Changing a minibinder against an ArsR/SmtB family transcription factor

The target is a metalloregulator of the ArsR/SmtB family of transcription factors from Nicoliella spurrieriana, or possibly one domain of it. The site is mostly helical. It includes a stretch near the amino terminus, from Ile5 to Asp15, a patch around Phe45, and a long run from Asp63 to Val84 that mixes nonpolar and charged side chains. Each mutant of the binder, an 89-residue protein with three helices, is made from the best design so far and compared with it. All structures and outcomes here are computed predictions, untested by experiment.

Target sequence: MLSNINRLKILYLLDGQALSVNQIAEAIQLEQSAVSHQLKILRDFQLVNVNQVGKNKEYQVDDPHIFDIINEAVEHSDHVMRGVEHGK

Starting binder sequence: DDLEEILYLLFGNEEAMKMLAELIREIKSMRKAMEKAIKNLSEEERKEIERMYRERAREIIRNFLRSVIEVLEEEEKEEGEEEEEEEEQ

Modelled complex:
């Protein structure tokens, strides 16, 4: 539960901007290690990108992949809706 | 399924998944309307309308994310205050 919320908060926070782990951690009130863990998961699923800015890494939403995911869900709506229905 | 796994990774909550279903219905309806609107248009006109669709879809998705976050935070609050919910109204 909390992990899902934190991932969503990170994605929402990164919409339209690139931030470091420290900035994200401060904004959503999490420890940097927890933020780094969530960012690794998001990066592995290609939902965020990372760039090296000096000594620091900055993360941002991978906009093309986010829209591709939603478009795919629309095209496969029966499959997605089945998952929602069985989730009860 | 990679798609279903990603969606559960992000929205692995029963209420959030219901909101996702409504988002999908909304995007699907808007996409159908866009496809009808561009059916007999030039390639240049189609590209402009498709750009507007993507811009609007992005805005709807951002508002959806904010709404899901608010719902999930509300549920955490309700779980901590459930014993007080019996009062008046």

1. The first mutant combines Glu14→Trp and Glu73→Ile. Binder Glu14, in helix 2, only grazes target Gly87 and Lys88, while Glu73, in helix 3, forms a salt bridge with target Lys9. For this pair, predicted binding is lower, and the starting design stays. No reliable bound arrangement emerges. Isoleucine cannot pair with the lysine's charge, which may be the cost, although the bulky tryptophan could also contribute.

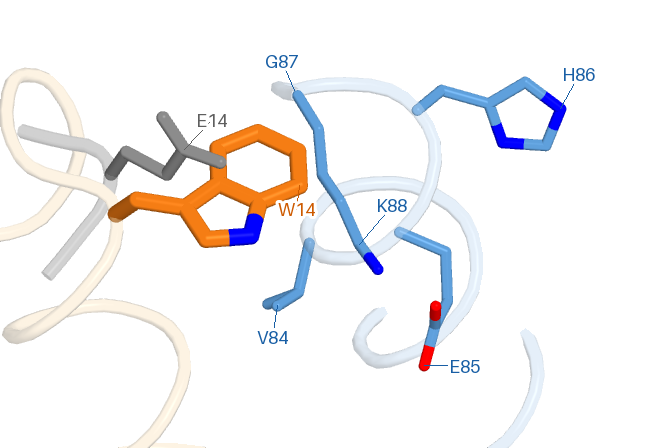
Glu14→Trp is overlaid on the earlier pose near target Val84, Gly87 and Lys88, with the old side chain gray, the new one orange and target residues blue. Dashes in these pictures mark polar contacts in a single prediction; a bond that most other predictions lack is treated as absent in the text.

2. Next come Leu9→Tyr and Gly12→Val. In binder helix 1, Leu9 lies against target Arg7, Ile41 and Phe45 and makes a backbone hydrogen bond with Arg7. Gly12, in the following loop, brushes target Asn4. The predicted verdict is destabilizing for binding, and neither change is kept. The mutant's placement is uncertain. Tyrosine may be too large for this spot, or valine may strain a turn that suits glycine.

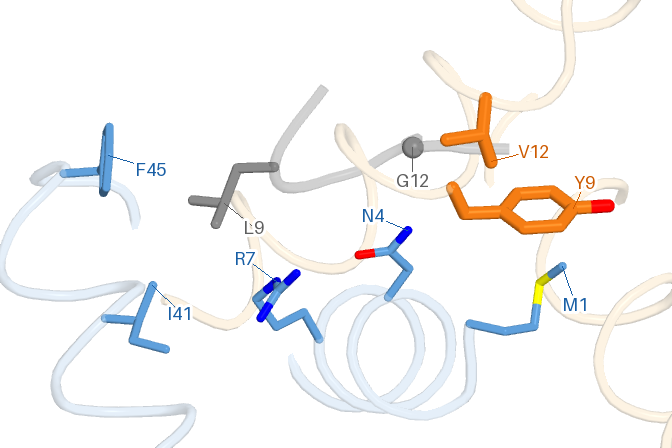
Leu9→Tyr and Gly12→Val are overlaid on the earlier pose beside target Asn4, Arg7, Ile41 and Phe45.

3. This mutant carries Leu3→Ile and Tyr53→Phe. Binder Leu3, in helix 1, rests on target Ile69, Glu72 and Ala73, and Tyr53, in helix 3, scarcely reaches target Asn71. Against the best design so far, the mutant is computed to be worse and is dropped. It cannot be positioned with confidence. Both changes are conservative, and the contacts offer no clear explanation.

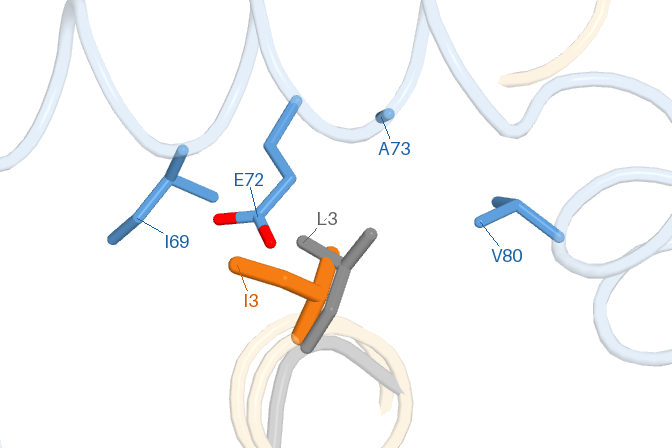
Leu3→Ile is shown with target Ile69, Glu72, Ala73 and Val80.

4. Ile27→Thr is paired with Tyr53→Leu. Binder Ile27, in helix 2, covers target Ile70 and Val74, while Tyr53 has only its marginal contact with Asn71. The pair is predicted to be detrimental to binding and is set aside. Again there is no dependable model of the complex. Threonine would bring a hydroxyl to a nonpolar patch, a plausible penalty, but this mutant and the previous one also share the loss of Tyr53.

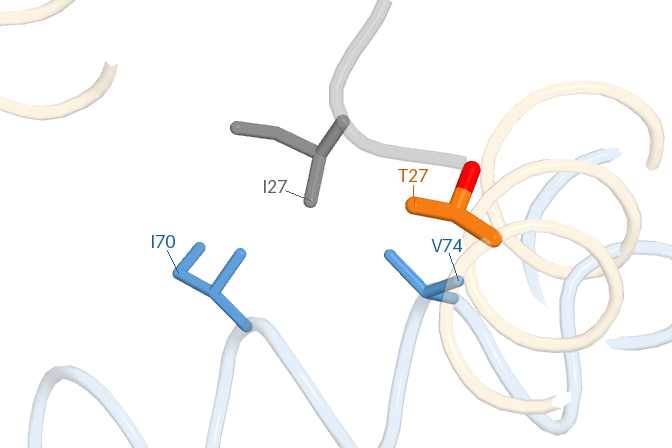
Ile27→Thr is overlaid on the earlier pose next to target Ile70 and Val74.

5. The changes are Tyr8→Trp in binder helix 1 and Lys18→Arg in helix 2. Tyr8 lightly touches target Asn4 and Gly83, and Lys18 just reaches target Val84. Predicted binding holds about steady, so the starting design remains. Neither new side chain makes a lasting contact, which suggests that extra size gains little at these edges. Elsewhere, binder Arg58 loses its salt bridge to target Asp15 without evident cost.

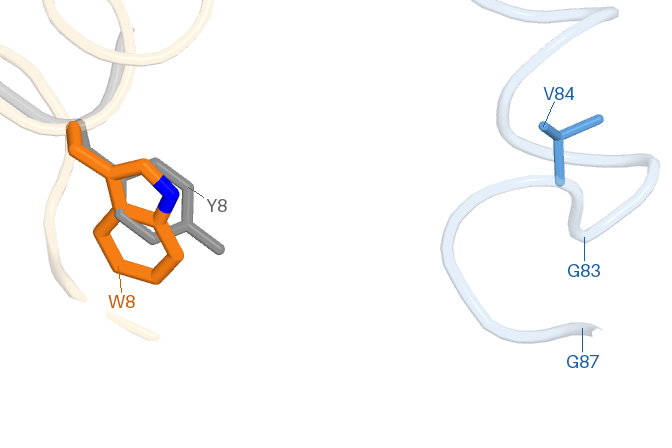
Tyr8→Trp is shown near target Gly83, Val84 and Gly87.

6. Two arginines are replaced in Arg31→Glu and Arg62→Glu. Binder Arg31, in helix 2, skims target Asn71, Val74 and Glu75. Arg62, in helix 3, leans on target Tyr12 and forms a salt bridge with Asp15. The computed effect on binding is destabilizing, and the mutant is discarded. Its bound position is unresolved. Each change puts a negative charge near an acidic target residue, so repulsion is a reasonable guess at either site.

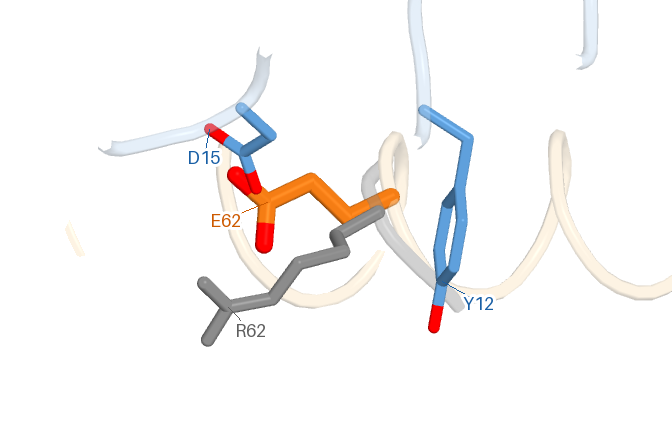
Arg62→Glu is overlaid on the earlier pose beside target Tyr12 and Asp15.

7. Leu9→Ala is combined with Ile61→Trp. Binder Leu9 touches target Arg7, Ile41 and Phe45, and Ile61, in helix 3, touches target Ile70. The prediction is better than for the starting design, and both changes are carried forward. Ala9 gives up Ile41 but keeps Phe45 and the backbone hydrogen bond, while Trp61 spans target Ile66 and Ile70. The broad ring probably buries more nonpolar surface, though the smaller residue at 9 may also help helix 1 settle. The gain comes despite binder Glu4, Met17 and Arg25 losing contact with target His79, Val84 and Met81, respectively.

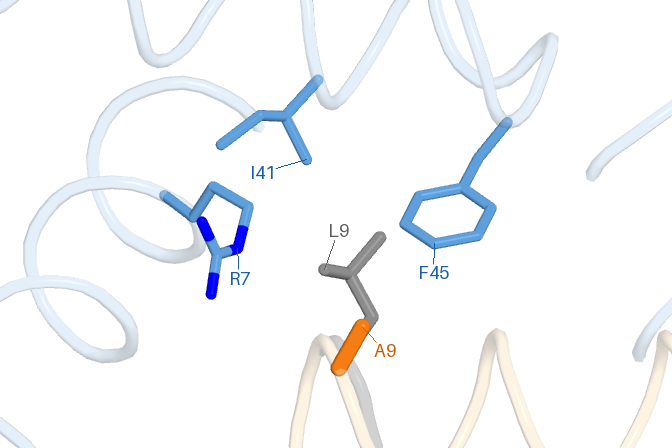
Leu9→Ala is shown with target Arg7, Ile41 and Phe45.

8. This mutant has Arg62→Ala and Glu73→Gln. Binder Arg62 lies on target Tyr12 and pairs with Asp15, while Glu73 lies on target Ile5 and pairs with Lys9. Relative to the best design so far, the changes are expected to be strongly detrimental to binding, and they are not kept. No convincing complex is found. Neither replacement is charged, so losing these salt bridges is the likely cause, in line with mutants 1 and 6.

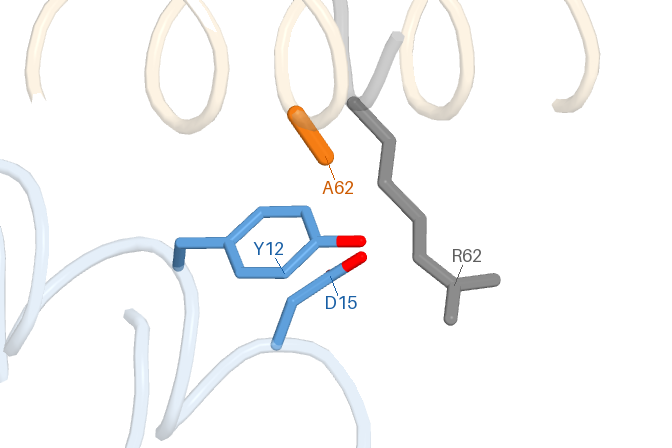
Arg62→Ala is overlaid on the earlier pose beside target Tyr12 and Asp15.

9. Arg58→Tyr and Ile69→Val both fall in binder helix 3. Arg58 makes salt bridges to target Asp15 and Asp63, and Ile69 sits against target Leu8, Lys9 and Tyr12. For this mutant, modelled binding is lower, and mutant 7 stays best. Tyr58 hydrogen bonds to both aspartates and touches target Ile66, but the shorter Val69 no longer reaches Tyr12. Binder Arg62 also leaves Tyr12, and Val68 leaves target Leu8. Looser packing here may outweigh the contacts gained around target Met81, Gly83 and Val84.

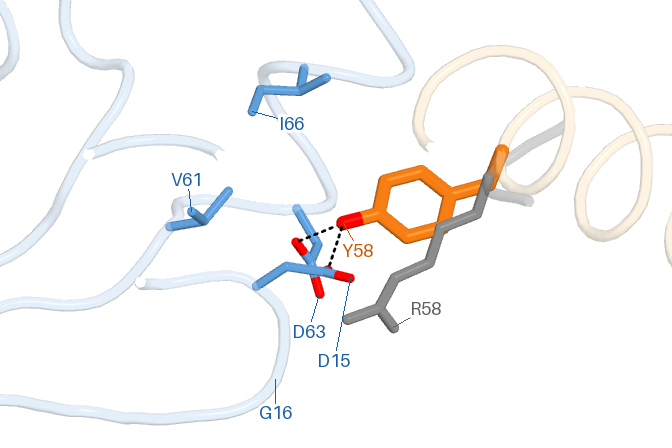
Arg58→Tyr is shown with target Asp15, Asp63 and Ile66.

10. Arg54→Val is tried with Ile69→Leu. Binder Arg54, in helix 3, hardly meets target Phe67, and Ile69 contacts Leu8, Lys9 and Tyr12. The pair is predicted to destabilize binding and is dropped. Val54 now rests on Phe67 and Leu69 keeps the same partners, so those contacts do not explain the result. One clue is that binder Val68 again loses target Leu8, hinting that isoleucine's shape at 69 supports the neighboring packing.

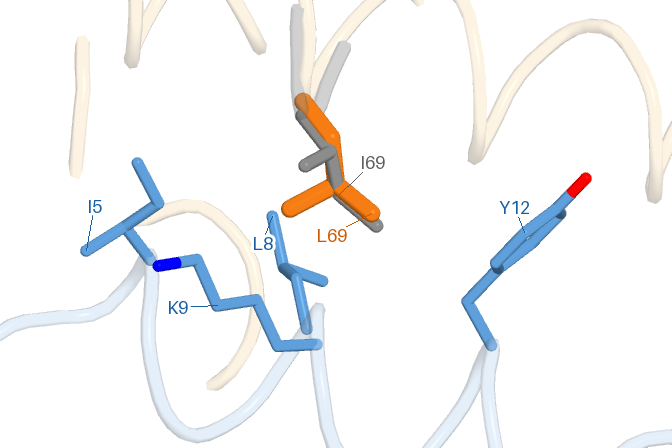
Ile69→Leu is shown with target Ile5, Leu8, Lys9 and Tyr12.

11. The changes are Glu4→Met in binder helix 1 and Ala57→Val in helix 3. Glu4 now has no persistent target contact, and Ala57 only just reaches target Phe67. The mutant is computed to be far better and becomes the best design so far. Met4 lies across target His79, Val80 and Gly83, and Val57 meets Phe67 and Ile70. Binder Leu7 also gains Val80, Met17 regains Val84, and Tyr8 hydrogen bonds to the backbone of Gly83. Both changes appear to fill underused space with nonpolar side chains, and their shares cannot be separated.

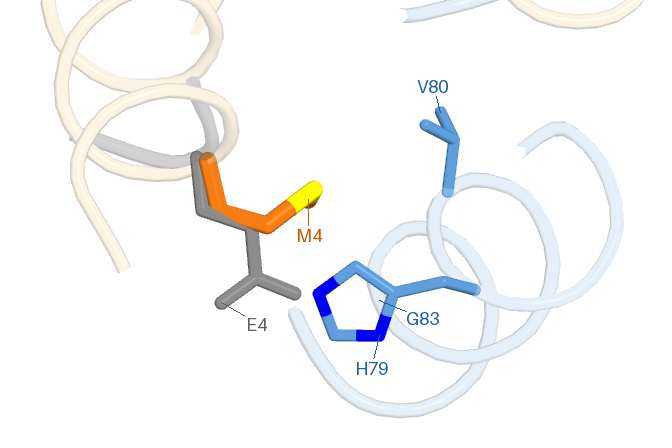
Glu4→Met is shown with target His79, Val80 and Gly83.

12. Leu7→Asp accompanies Arg58→Tyr. Binder Leu7, in helix 1, rests on target Val80, and Arg58 bridges to Asp15 and Asp63. This combination is predicted to be highly detrimental to binding and is not retained. Asp7 makes no stable contact, binder Met4 loses Val80 and Gly83, and Ile6 loses target Ile69. Tyr58 touches Phe67 and hydrogen bonds to the backbone of Asp63. A charge beside Val80 probably loosens helix 1, though Tyr58, present in mutant 9 too, may add to the decline.

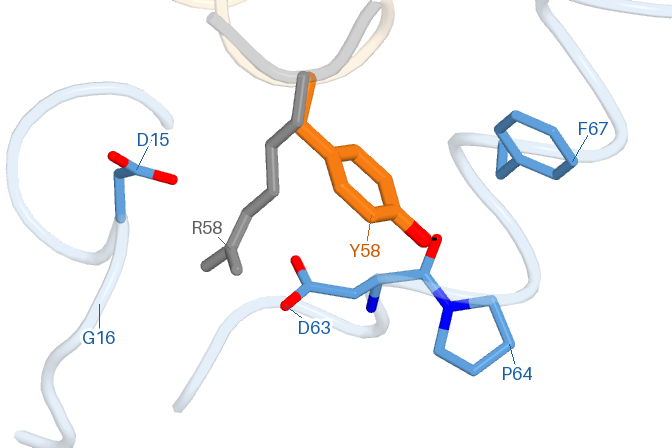
Arg58→Tyr is shown with target Asp15, Asp63, Pro64 and Phe67.

13. This mutant combines Glu5→Gln and Val68→Thr. Binder Glu5, in helix 1, grazes target Phe45, and Val68, in helix 3, contacts target Leu8. Predicted binding is lower, leaving mutant 11 in place. Gln5 has no consistent partner, while Thr68 still touches Leu8. Threonine is close to valine in shape but swaps a methyl for a hydroxyl, which may suit the leucine less well.

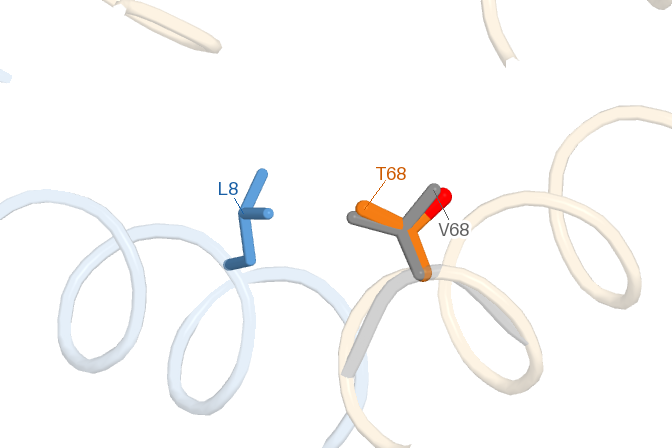
Val68→Thr is shown with target Leu8.

14. Trp61→Ile, which restores the starting residue, comes with Arg66→Glu. Binder Trp61 covers target Ile66 and Ile70, and Arg66, also in helix 3, lies on target Tyr12. The modelled verdict is severely destabilizing for binding, and both changes are left behind. Ile61 reaches only Ile70, while Glu66 stays on Tyr12. Binder Tyr53, Arg62 and Glu73 lose packing against target Phe67, Asp15 and Ile5, respectively. This fits a role for the tryptophan in seating helix 3, but the charge reversal could matter too.

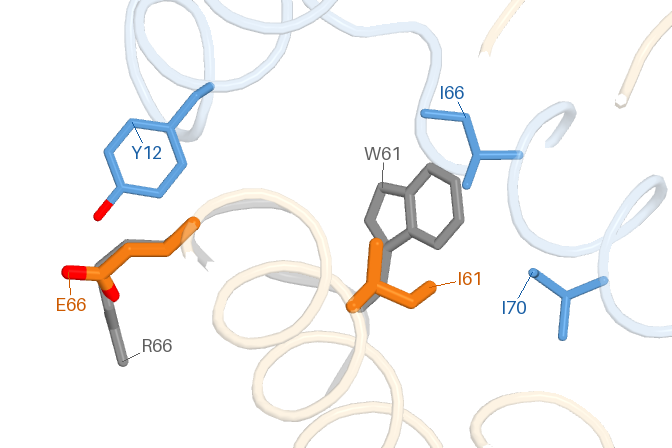
Trp61→Ile and Arg66→Glu are shown with target Tyr12, Ile66 and Ile70.

15. Leu3→Glu is paired with Arg62→Lys. Binder Leu3 touches target Glu72 and Ala73, and Arg62 touches Tyr12 and pairs with Asp15. Compared with the best design so far, the prediction is worse, and the mutant is dropped. Lys62 preserves the arginine's contacts, whereas Glu3 trades Ala73 for target Ile69 and comes close to the like charge of Glu72. Binder Leu7 moves from Val80 to Ile69, and Met4 and Tyr8 lose Gly83. Repulsion that shifts helix 1 seems the likelier cause.

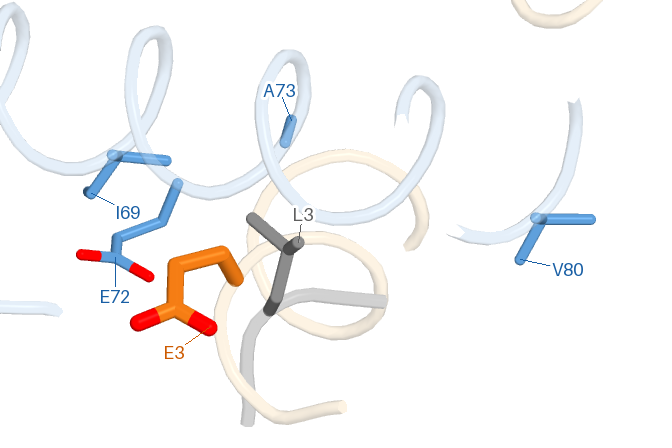
Leu3→Glu is shown with target Ile69, Glu72, Ala73 and Val80.

16. Arg58→Met and Leu65→Ile both lie in binder helix 3. Arg58 forms salt bridges with target Asp15 and Asp63, and Leu65 touches target Tyr12. The pair is predicted to benefit binding, and both changes are kept. Met58 exchanges the salt bridges for packing against Asp63, Ile66 and Phe67. Ile65 adds target Leu8 to its contact with Tyr12, while binder Arg62 leaves that ring. Added nonpolar contact from either change may be responsible, and flexible methionine may fit at 58 more easily than tyrosine.

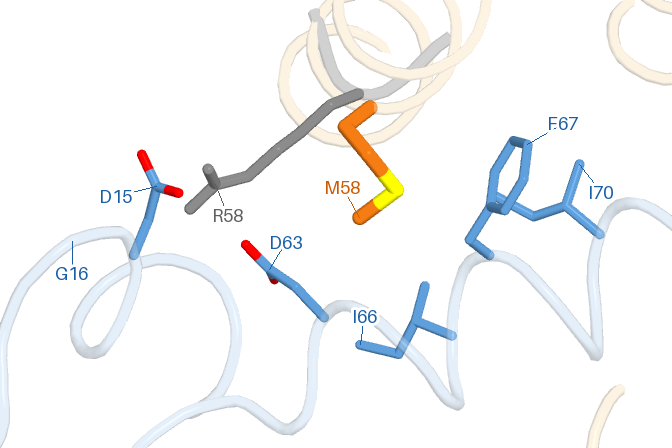
Arg58→Met is shown with target Asp15, Asp63, Ile66, Phe67 and Ile70.

Mutant 16 is the best design overall. It carries Glu4→Met, Leu9→Ala, Ala57→Val, Arg58→Met, Ile61→Trp and Leu65→Ile. It is predicted to bind far better than the starting design, and its interface is modelled with confidence.

Final binder sequence: DDLMEILYALFGNEEAMKMLAELIREIKSMRKAMEKAIKNLSEEERKEIERMYRERVMEIWRNFIRSVIEVLEEEEKEEGEEEEEEEEQ

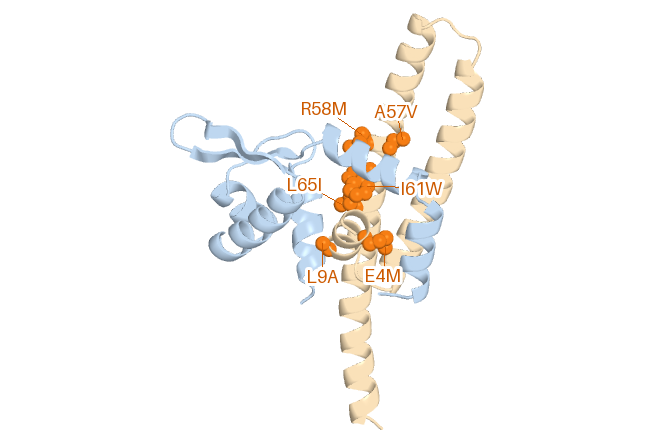
The final complex is shown with the target pale blue, the binder pale orange and the side chains that differ from the start as orange spheres.

The predictions favor broad nonpolar coverage of this target. Its Ile66, Phe67 and Ile70 suit valine at binder position 57, methionine at 58 and tryptophan at 61. Its Leu8 and Tyr12 suit the branched side chains of binder Ile65, Val68 and Ile69. Along target Ala73 to Val84, the favored partners are binder Leu3, Met4 and Leu7 from helix 1, with Ile24 and Ile27 from helix 2. A small residue suffices at binder position 9, where the hydrogen bond to target Arg7 uses the backbone.

Around this packing, the predictions favor a positive charge at binder position 62 for target Asp15 and a negative one at 73 for target Lys9, whereas the salt bridges from position 58 are dispensable. They disfavor acidic side chains at binder positions 3, 7, 62 and 66, threonine at 27 and 68, tyrosine at 9 and 58, and even close substitutes for Ile69. Because every mutant carries two changes, each preference for a single position remains an inference.